One serine sets this site apart. Our target is a bacterial acyl carrier protein, and in this family a conserved serine bears the phosphopantetheine arm that carries acyl chains.

Here is the target: MSNALKTSIREFVEASFLFREGRNGLTNEESLLAAGLIDSTGILELVEHLETNFGITVEDDEIVPENLDSIDLIAAYVARKHGAKITGIAV

And here is our starting design, a minibinder of 94 residues: SKEAIFDAYEARFEALADAFREKVKEQIKERGMSEEEGRIYLARGDRLHRKMRGIFRLLKWILDQKGATEEEIRKELDEFLALFIKFAKKFRAN

Structure prediction before any mutation:
């Protein structure tokens, strides 16, 4: 689960941001902001990707760097949303 | 100034969102939705508006952090508005 999540997210990040920076080999911990990899198109594409590929709903107050600024943070966010989605069905 | 650009684009976004909301209300009437169906449909439109607002706020934060130029800010915010228009059309096409 976690490795599959990180792989899927890495593939998206590399495909979406690669040409802009000409980079290969992003680490899972690396800040997307500090690396200069996220712009307006990237945010919109990332949110859309997370919703469609992982079947979650990204709430407006969750669109924050603490959830989205690295592969590790994004994977952790998606995992929390899947846990909350199962629990939220009971609510 | 950069802040004036963000303020102008925020105002444009909110004006587009207001127009979108009015078109959704028109659709509710045109499609003969029940009161309950209409409320649910309008609430879904309001969720799209709030989601796009969240994206605008993160985009502003990012552009501020990277020290984007006024030209870069306008370019990125034009793309944001275009994406909102696209999502609004897709919503209403259902």
């Amino acid at each position: 689960m976690s490795n599959a999540l990180k792989t899927s997210i890495r593939e998206f990040v590399e495909a979406s941001f690669l040409f802009r920076e000409g980079r290969n080999g992003l680490t899972n911990e690396e800040s997307l902001l500090a690396a200069g990899l996220i712009d307006s198109t990237g945010i919109l594409e990332l949110v859309e990707h997370l919703e469609t590929n992982f079947g979650i709903t990204v709430e407006d107050d969750e669109i924050v760097p603490e959830n989205l600024d690295s592969i590790d943070l994004i994977a952790a966010y998606v995992a929390r949303k899947h846990g909350a989605k199962i629990t939220g069905i009971a609510v | 100034s950069k802040e004036a650009i963000f303020d102008a684009y925020e105002a444009r976004f909110e004006a587009l969102a207001d127009a979108f909301r009015e078109k959704v209300k028109e659709q509710i009437k045109e499609r003969g939705m029940s009161e309950e169906e209409g409320r649910i449909y309008l609430a879904r439109g309001d969720r799209l508006h709030r989601k796009m607002r969240g994206i605008f706020r993160l985009l502003k934060w990012i552009l501020d952090q990277k020290g984007a130029t006024e030209e870069e800010i306008r370019k990125e915010l034009d793309e944001f508005l275009a994406l909102f228009i696209k999502f609004a059309k897709k919503f209403r096409a259902n």

That serine is the target's S40. The site also offers hydrophobic side chains, including L33, I43, L44, V47 and I63, and acidic ones such as E51 and D60. The binder meets them with its second and third helices. All the structures and shifts in binding I describe are computed, and none is measured. Each round changes the binder and compares it with the best design so far, the incumbent.

## Round 1: position 54

As for G to A at position 54, the binder ends up with about the same predicted binding. In helix 2, glycine only grazes the target's D60 and I63, while alanine rests a methyl group against them. The methyl fits but brings no evident benefit, so we keep glycine.

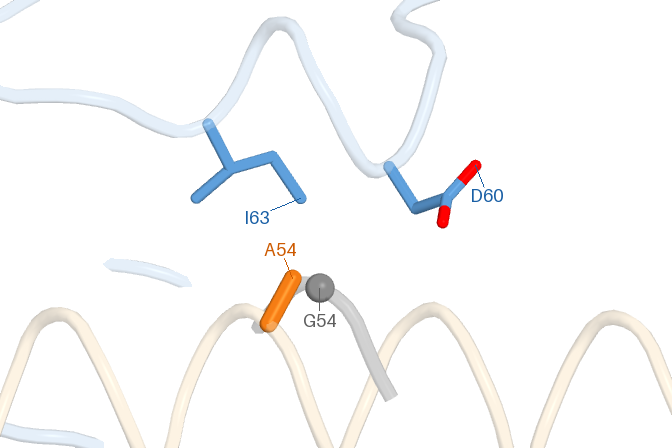
G to A at position 54 beside target D60 and I63, with the old side chain gray, the new one orange and target residues blue. In every panel, a dashed line is a polar contact in that particular model; some don't hold up in repeat predictions, and the text doesn't count them.

## Round 2: position 55

For I to M at position 55, the computed outlook is negative. This helix 2 isoleucine sits against the target's I43, L44 and I63. Methionine keeps those neighbours and reaches V47 too, but its flexibility may cost more than the extra reach earns. Isoleucine stays.

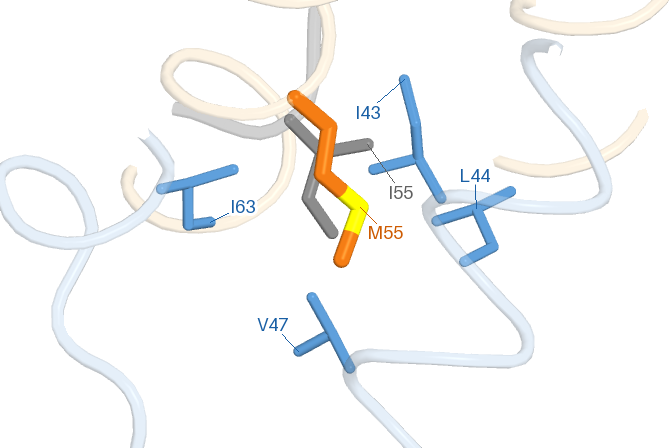
I to M at position 55, with target I43, L44, V47 and I63.

## Round 3: position 50

The variant with R to A at position 50 is predicted to bind about as tightly as the incumbent. Either residue touches the target's D60 from helix 2, and in the variant the binder's R53 forms a salt bridge with D60, perhaps compensating. We leave the change behind.

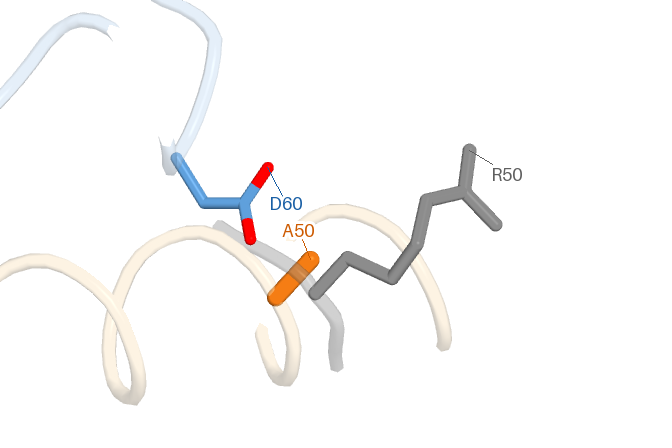
R to A at position 50, next to target D60.

## Round 4: position 47

Here R to H at position 47 raises predicted binding. Arginine, in helix 2, only brushes the target's T57, whereas histidine hydrogen-bonds to the target's E51. The shorter side chain seems well placed for that carboxylate, and this variant becomes the incumbent.

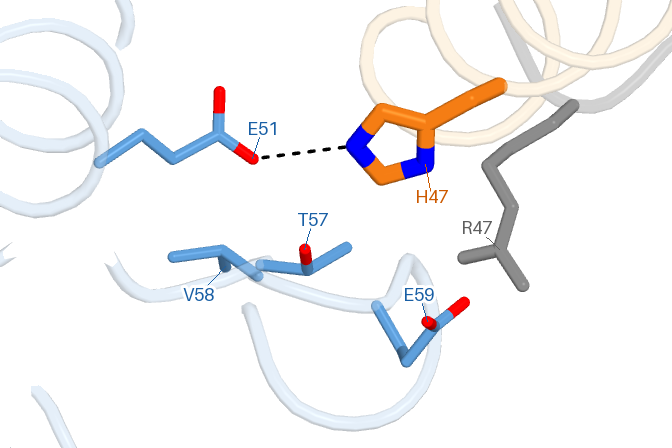
R to H at position 47, with target E51, T57, V58 and E59.

## Round 5: position 51

With K to I at position 51, the binder ends up binding better in the model. This helix 2 lysine touches the target's V47 and forms salt bridges with its E48 and E51. Isoleucine gives up the bridges and nestles among the target's V47, V58 and I63, while the binder's H47 now leans on E51. Burying hydrophobic surface appears to be worth more here than pairing charges. We carry I51 forward alongside H47.

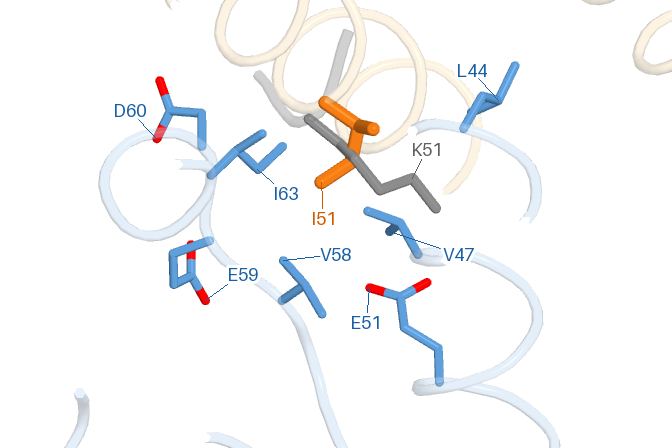
K to I at position 51, among target residues including V47, E51, V58 and I63.

## Round 6: positions 62 and 87

For I to M at position 62 with F to D at position 87, the predicted outlook is neutral. In helix 2, methionine keeps the target's L33 but loses I38. In helix 3, aspartate touches the target's L44 as phenylalanine does, but brings a like charge near E48. We cannot separate the two effects, and we adopt neither change.

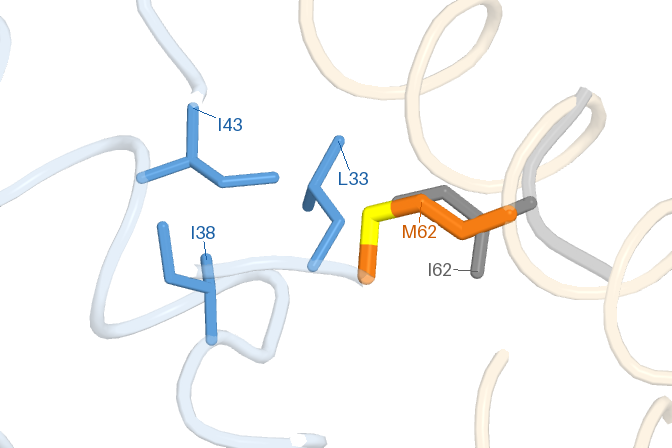
I to M at position 62, with target L33, I38 and I43.

## Round 7: positions 50 and 54

The variant with R to H at position 50 and G to V at position 54 is expected to bind far less tightly than the incumbent. Beforehand, R50 lies against the target's D60, and G54 skims D60 and I63. Afterwards, the binder cannot be placed reliably. I suspect branched valine crowds that close approach, though neither change is tested alone. The incumbent stands.

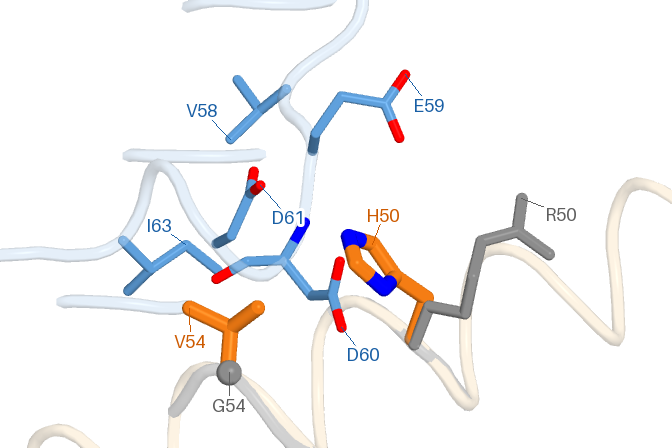
R to H at position 50 and G to V at position 54, laid onto the earlier design's pose near target V58, E59, D60, D61 and I63.

## Round 8: position 47

Here H to K at position 47 lowers predicted binding sharply. Histidine both hydrogen-bonds to the target's E51 and lies against it. Lysine offers a salt bridge instead, and the binder's I51 loses touch with the target's V58. Since arginine also trails histidine, the fit of the ring probably matters more than positive charge. We keep H47.

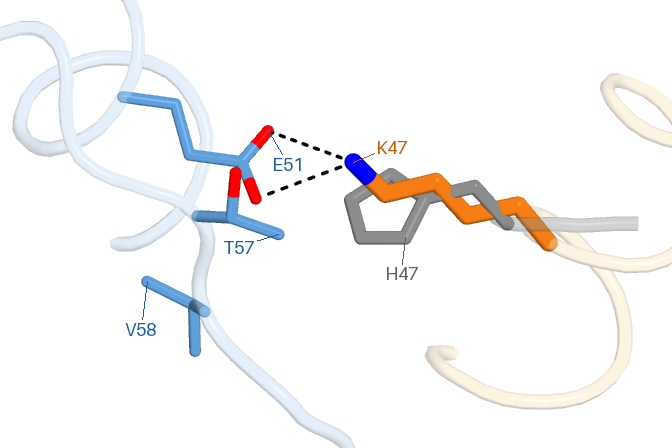
H to K at position 47, with target E51, T57 and V58.

## Round 9: position 54

As for G to K at position 54, predicted binding ends up far worse. Glycine sits just within reach of the target's D60 and I63, and with lysine no dependable complex emerges. The nearby acid might seem inviting, but the space apparently takes an alanine and little more. Glycine remains.

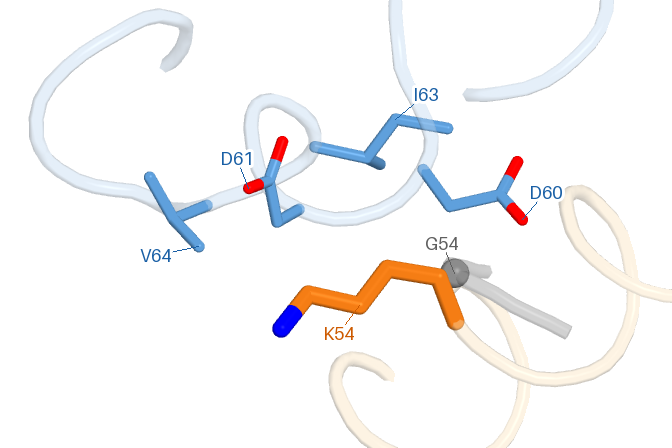
G to K at position 54, with target D60, D61, I63 and V64.

## Round 10: positions 58 and 83

For L to E at position 58 with L to P at position 83, the computed outlook is strongly negative. From helix 2, L58 covers the target's I43, I63 and P65; from helix 3, L83 meets its S40, T41 and L44. The variant has no trustworthy bound arrangement. Glutamate could bury a charge and proline could disrupt the helix, so either may be responsible. We discard both.

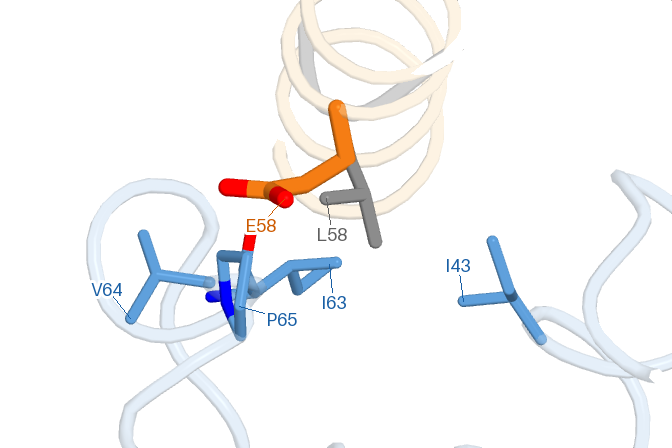
L to E at position 58, laid onto the earlier design's pose near target I43, I63, V64 and P65.

## Round 11: position 83

The variant with L to D at position 83 is predicted to hold the target about as tightly as the incumbent does. Leucine contacts the target's S40, T41 and L44. Aspartate lets go of L44 but hydrogen-bonds to S40 and to both the side chain and backbone of T41. That looks like an even trade, and leucine stays.

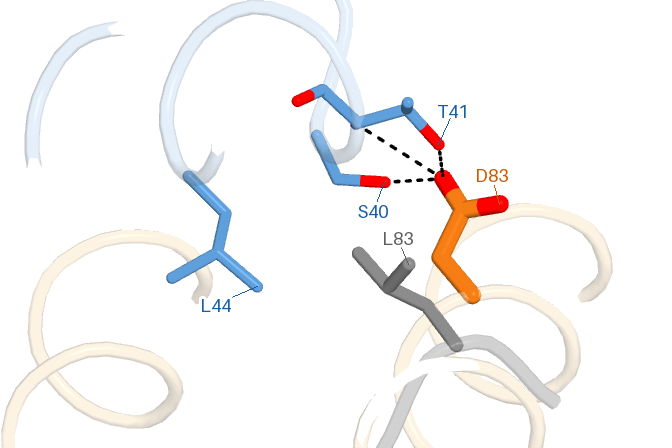
L to D at position 83, with target S40, T41 and L44.

## Round 12: positions 53 and 87

Here R to A at position 53 and F to S at position 87 together raise predicted binding. In helix 2, arginine's faint contact with the target's D60 disappears. In helix 3, phenylalanine rests on the target's L44, which serine scarcely reaches. These contacts do not explain the gain, and neither change can take sole credit. Both enter the new incumbent.

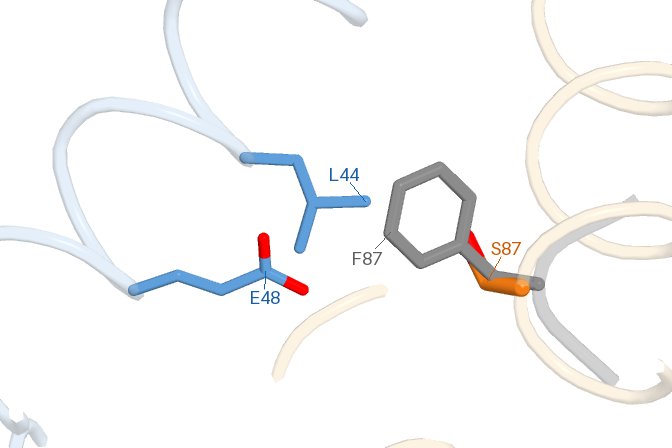
F to S at position 87, with target L44 and E48.

## Round 13: position 83

With L to T at position 83, modelled binding ends up about where it was. Threonine still touches the target's S40 and hydrogen-bonds to T41, but leucine's contact with L44 goes, and the binder's W61 parts from the target's L33. Again, polar contact may offset lost packing. We retain leucine.

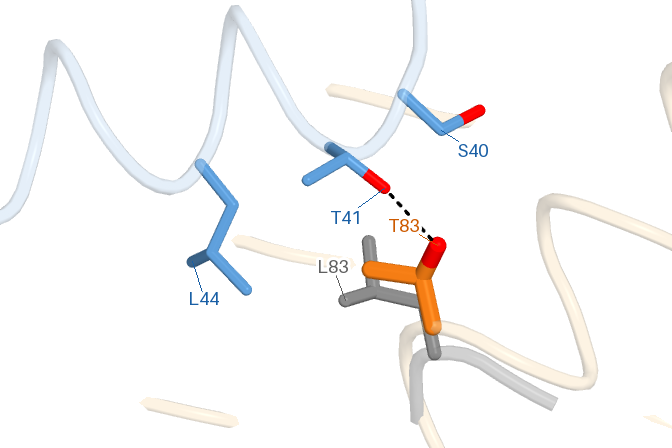
L to T at position 83, with target S40, T41 and L44.

## Round 14: position 75

For K to A at position 75, the predicted outlook is neutral. Neither side chain makes lasting contact with the target from this spot in helix 3, which probably explains the indifference. The incumbent is unchanged.

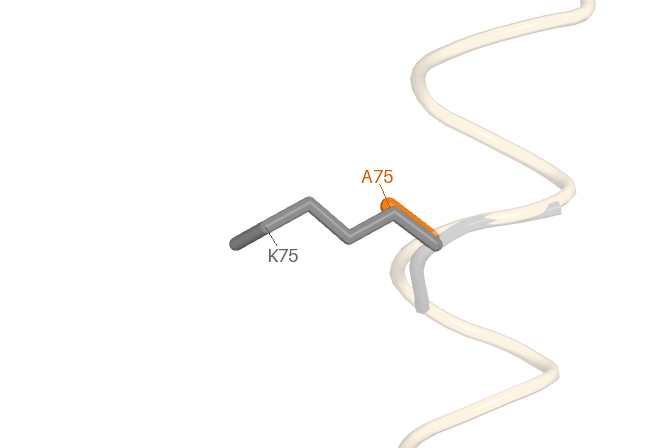
K to A at position 75, with no target residue close enough to be drawn.

## Round 15: position 55

The variant with I to D at position 55 is expected to bind far more weakly than the incumbent. Isoleucine now contacts the target's S40, I43, L44 and I63, while the aspartate variant finds no convincing placement. Taking a carboxylate out of water and into this mostly oily patch is presumably too costly. We keep isoleucine.

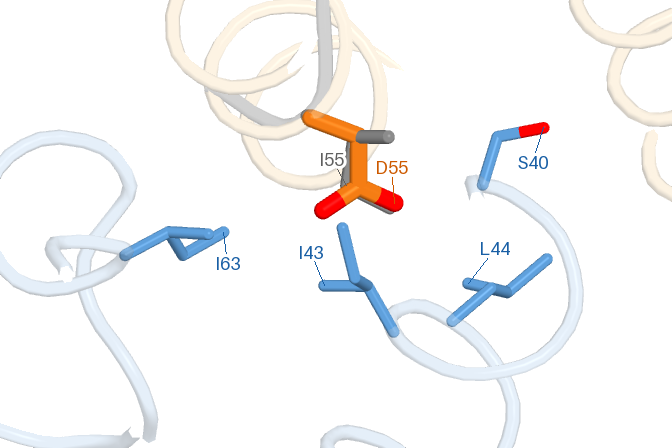
I to D at position 55, laid onto the earlier design's pose near target S40, I43, L44 and I63.

## Round 16: position 61

Here W to M at position 61 keeps predicted binding steady. From helix 2, tryptophan spans the target's L33 and P65, and methionine retains only P65. The large ring therefore seems dispensable, but with no gain we stay with tryptophan.

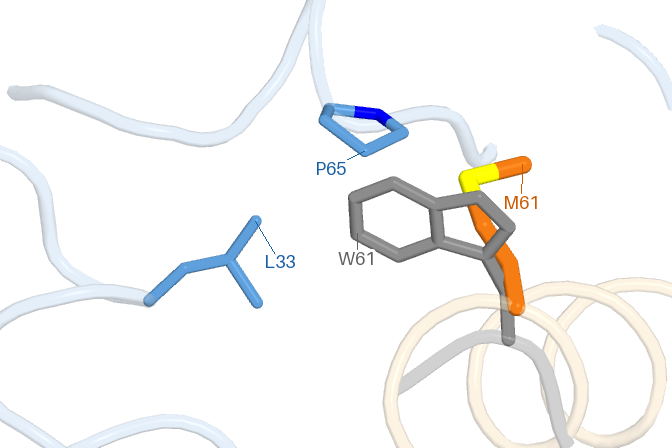
W to M at position 61, with target L33 and P65.

## What this target wants

The best design of the series comes from round 12, and it is predicted to bind far better than the start. It carries R to H at position 47, K to I at position 51, R to A at position 53 and F to S at position 87.

Here is its sequence: SKEAIFDAYEARFEALADAFREKVKEQIKERGMSEEEGRIYLARGDHLHRIMAGIFRLLKWILDQKGATEEEIRKELDEFLALFIKSAKKFRAN

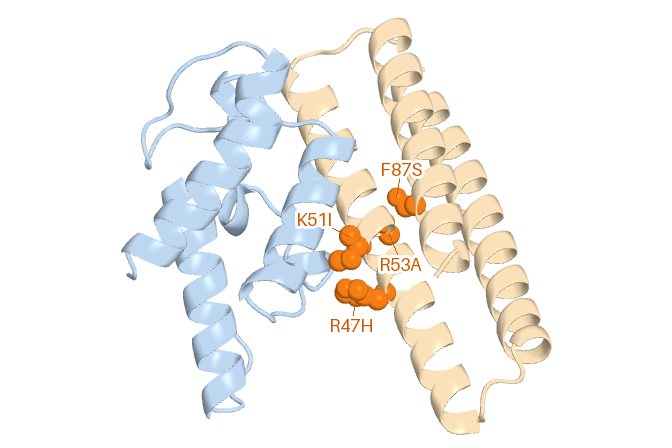
The whole final complex, with the target pale blue, the binder pale orange and the side chains that differ from the start as orange spheres.

In this confidently modelled interface, helix 2 makes most of the contact. The binder's I51, M52, I55 and L58 cover the hydrophobic patch around the target's I43, L44, V47 and I63, and its W61 and I62 reach the target's L33. On the polar side, the binder's H47 engages the target's E51, and its R57 forms a salt bridge with the target's D60.

So the predictions favor a hydrophobic stripe on the binder, with isoleucine at 51 and 55 and probably leucine at 58, although that position is never tested alone. They favor histidine over lysine or arginine at 47, glycine or alanine at 54, and alanine at 53 paired with serine at 87. There is latitude at 61, and also at 83, where leucine, aspartate and threonine fare similarly beside the target's serine. What they warn against is lysine at 51, methionine at 55 and, most strongly, lysine at 47, bulk at 54 or a buried acid at 55.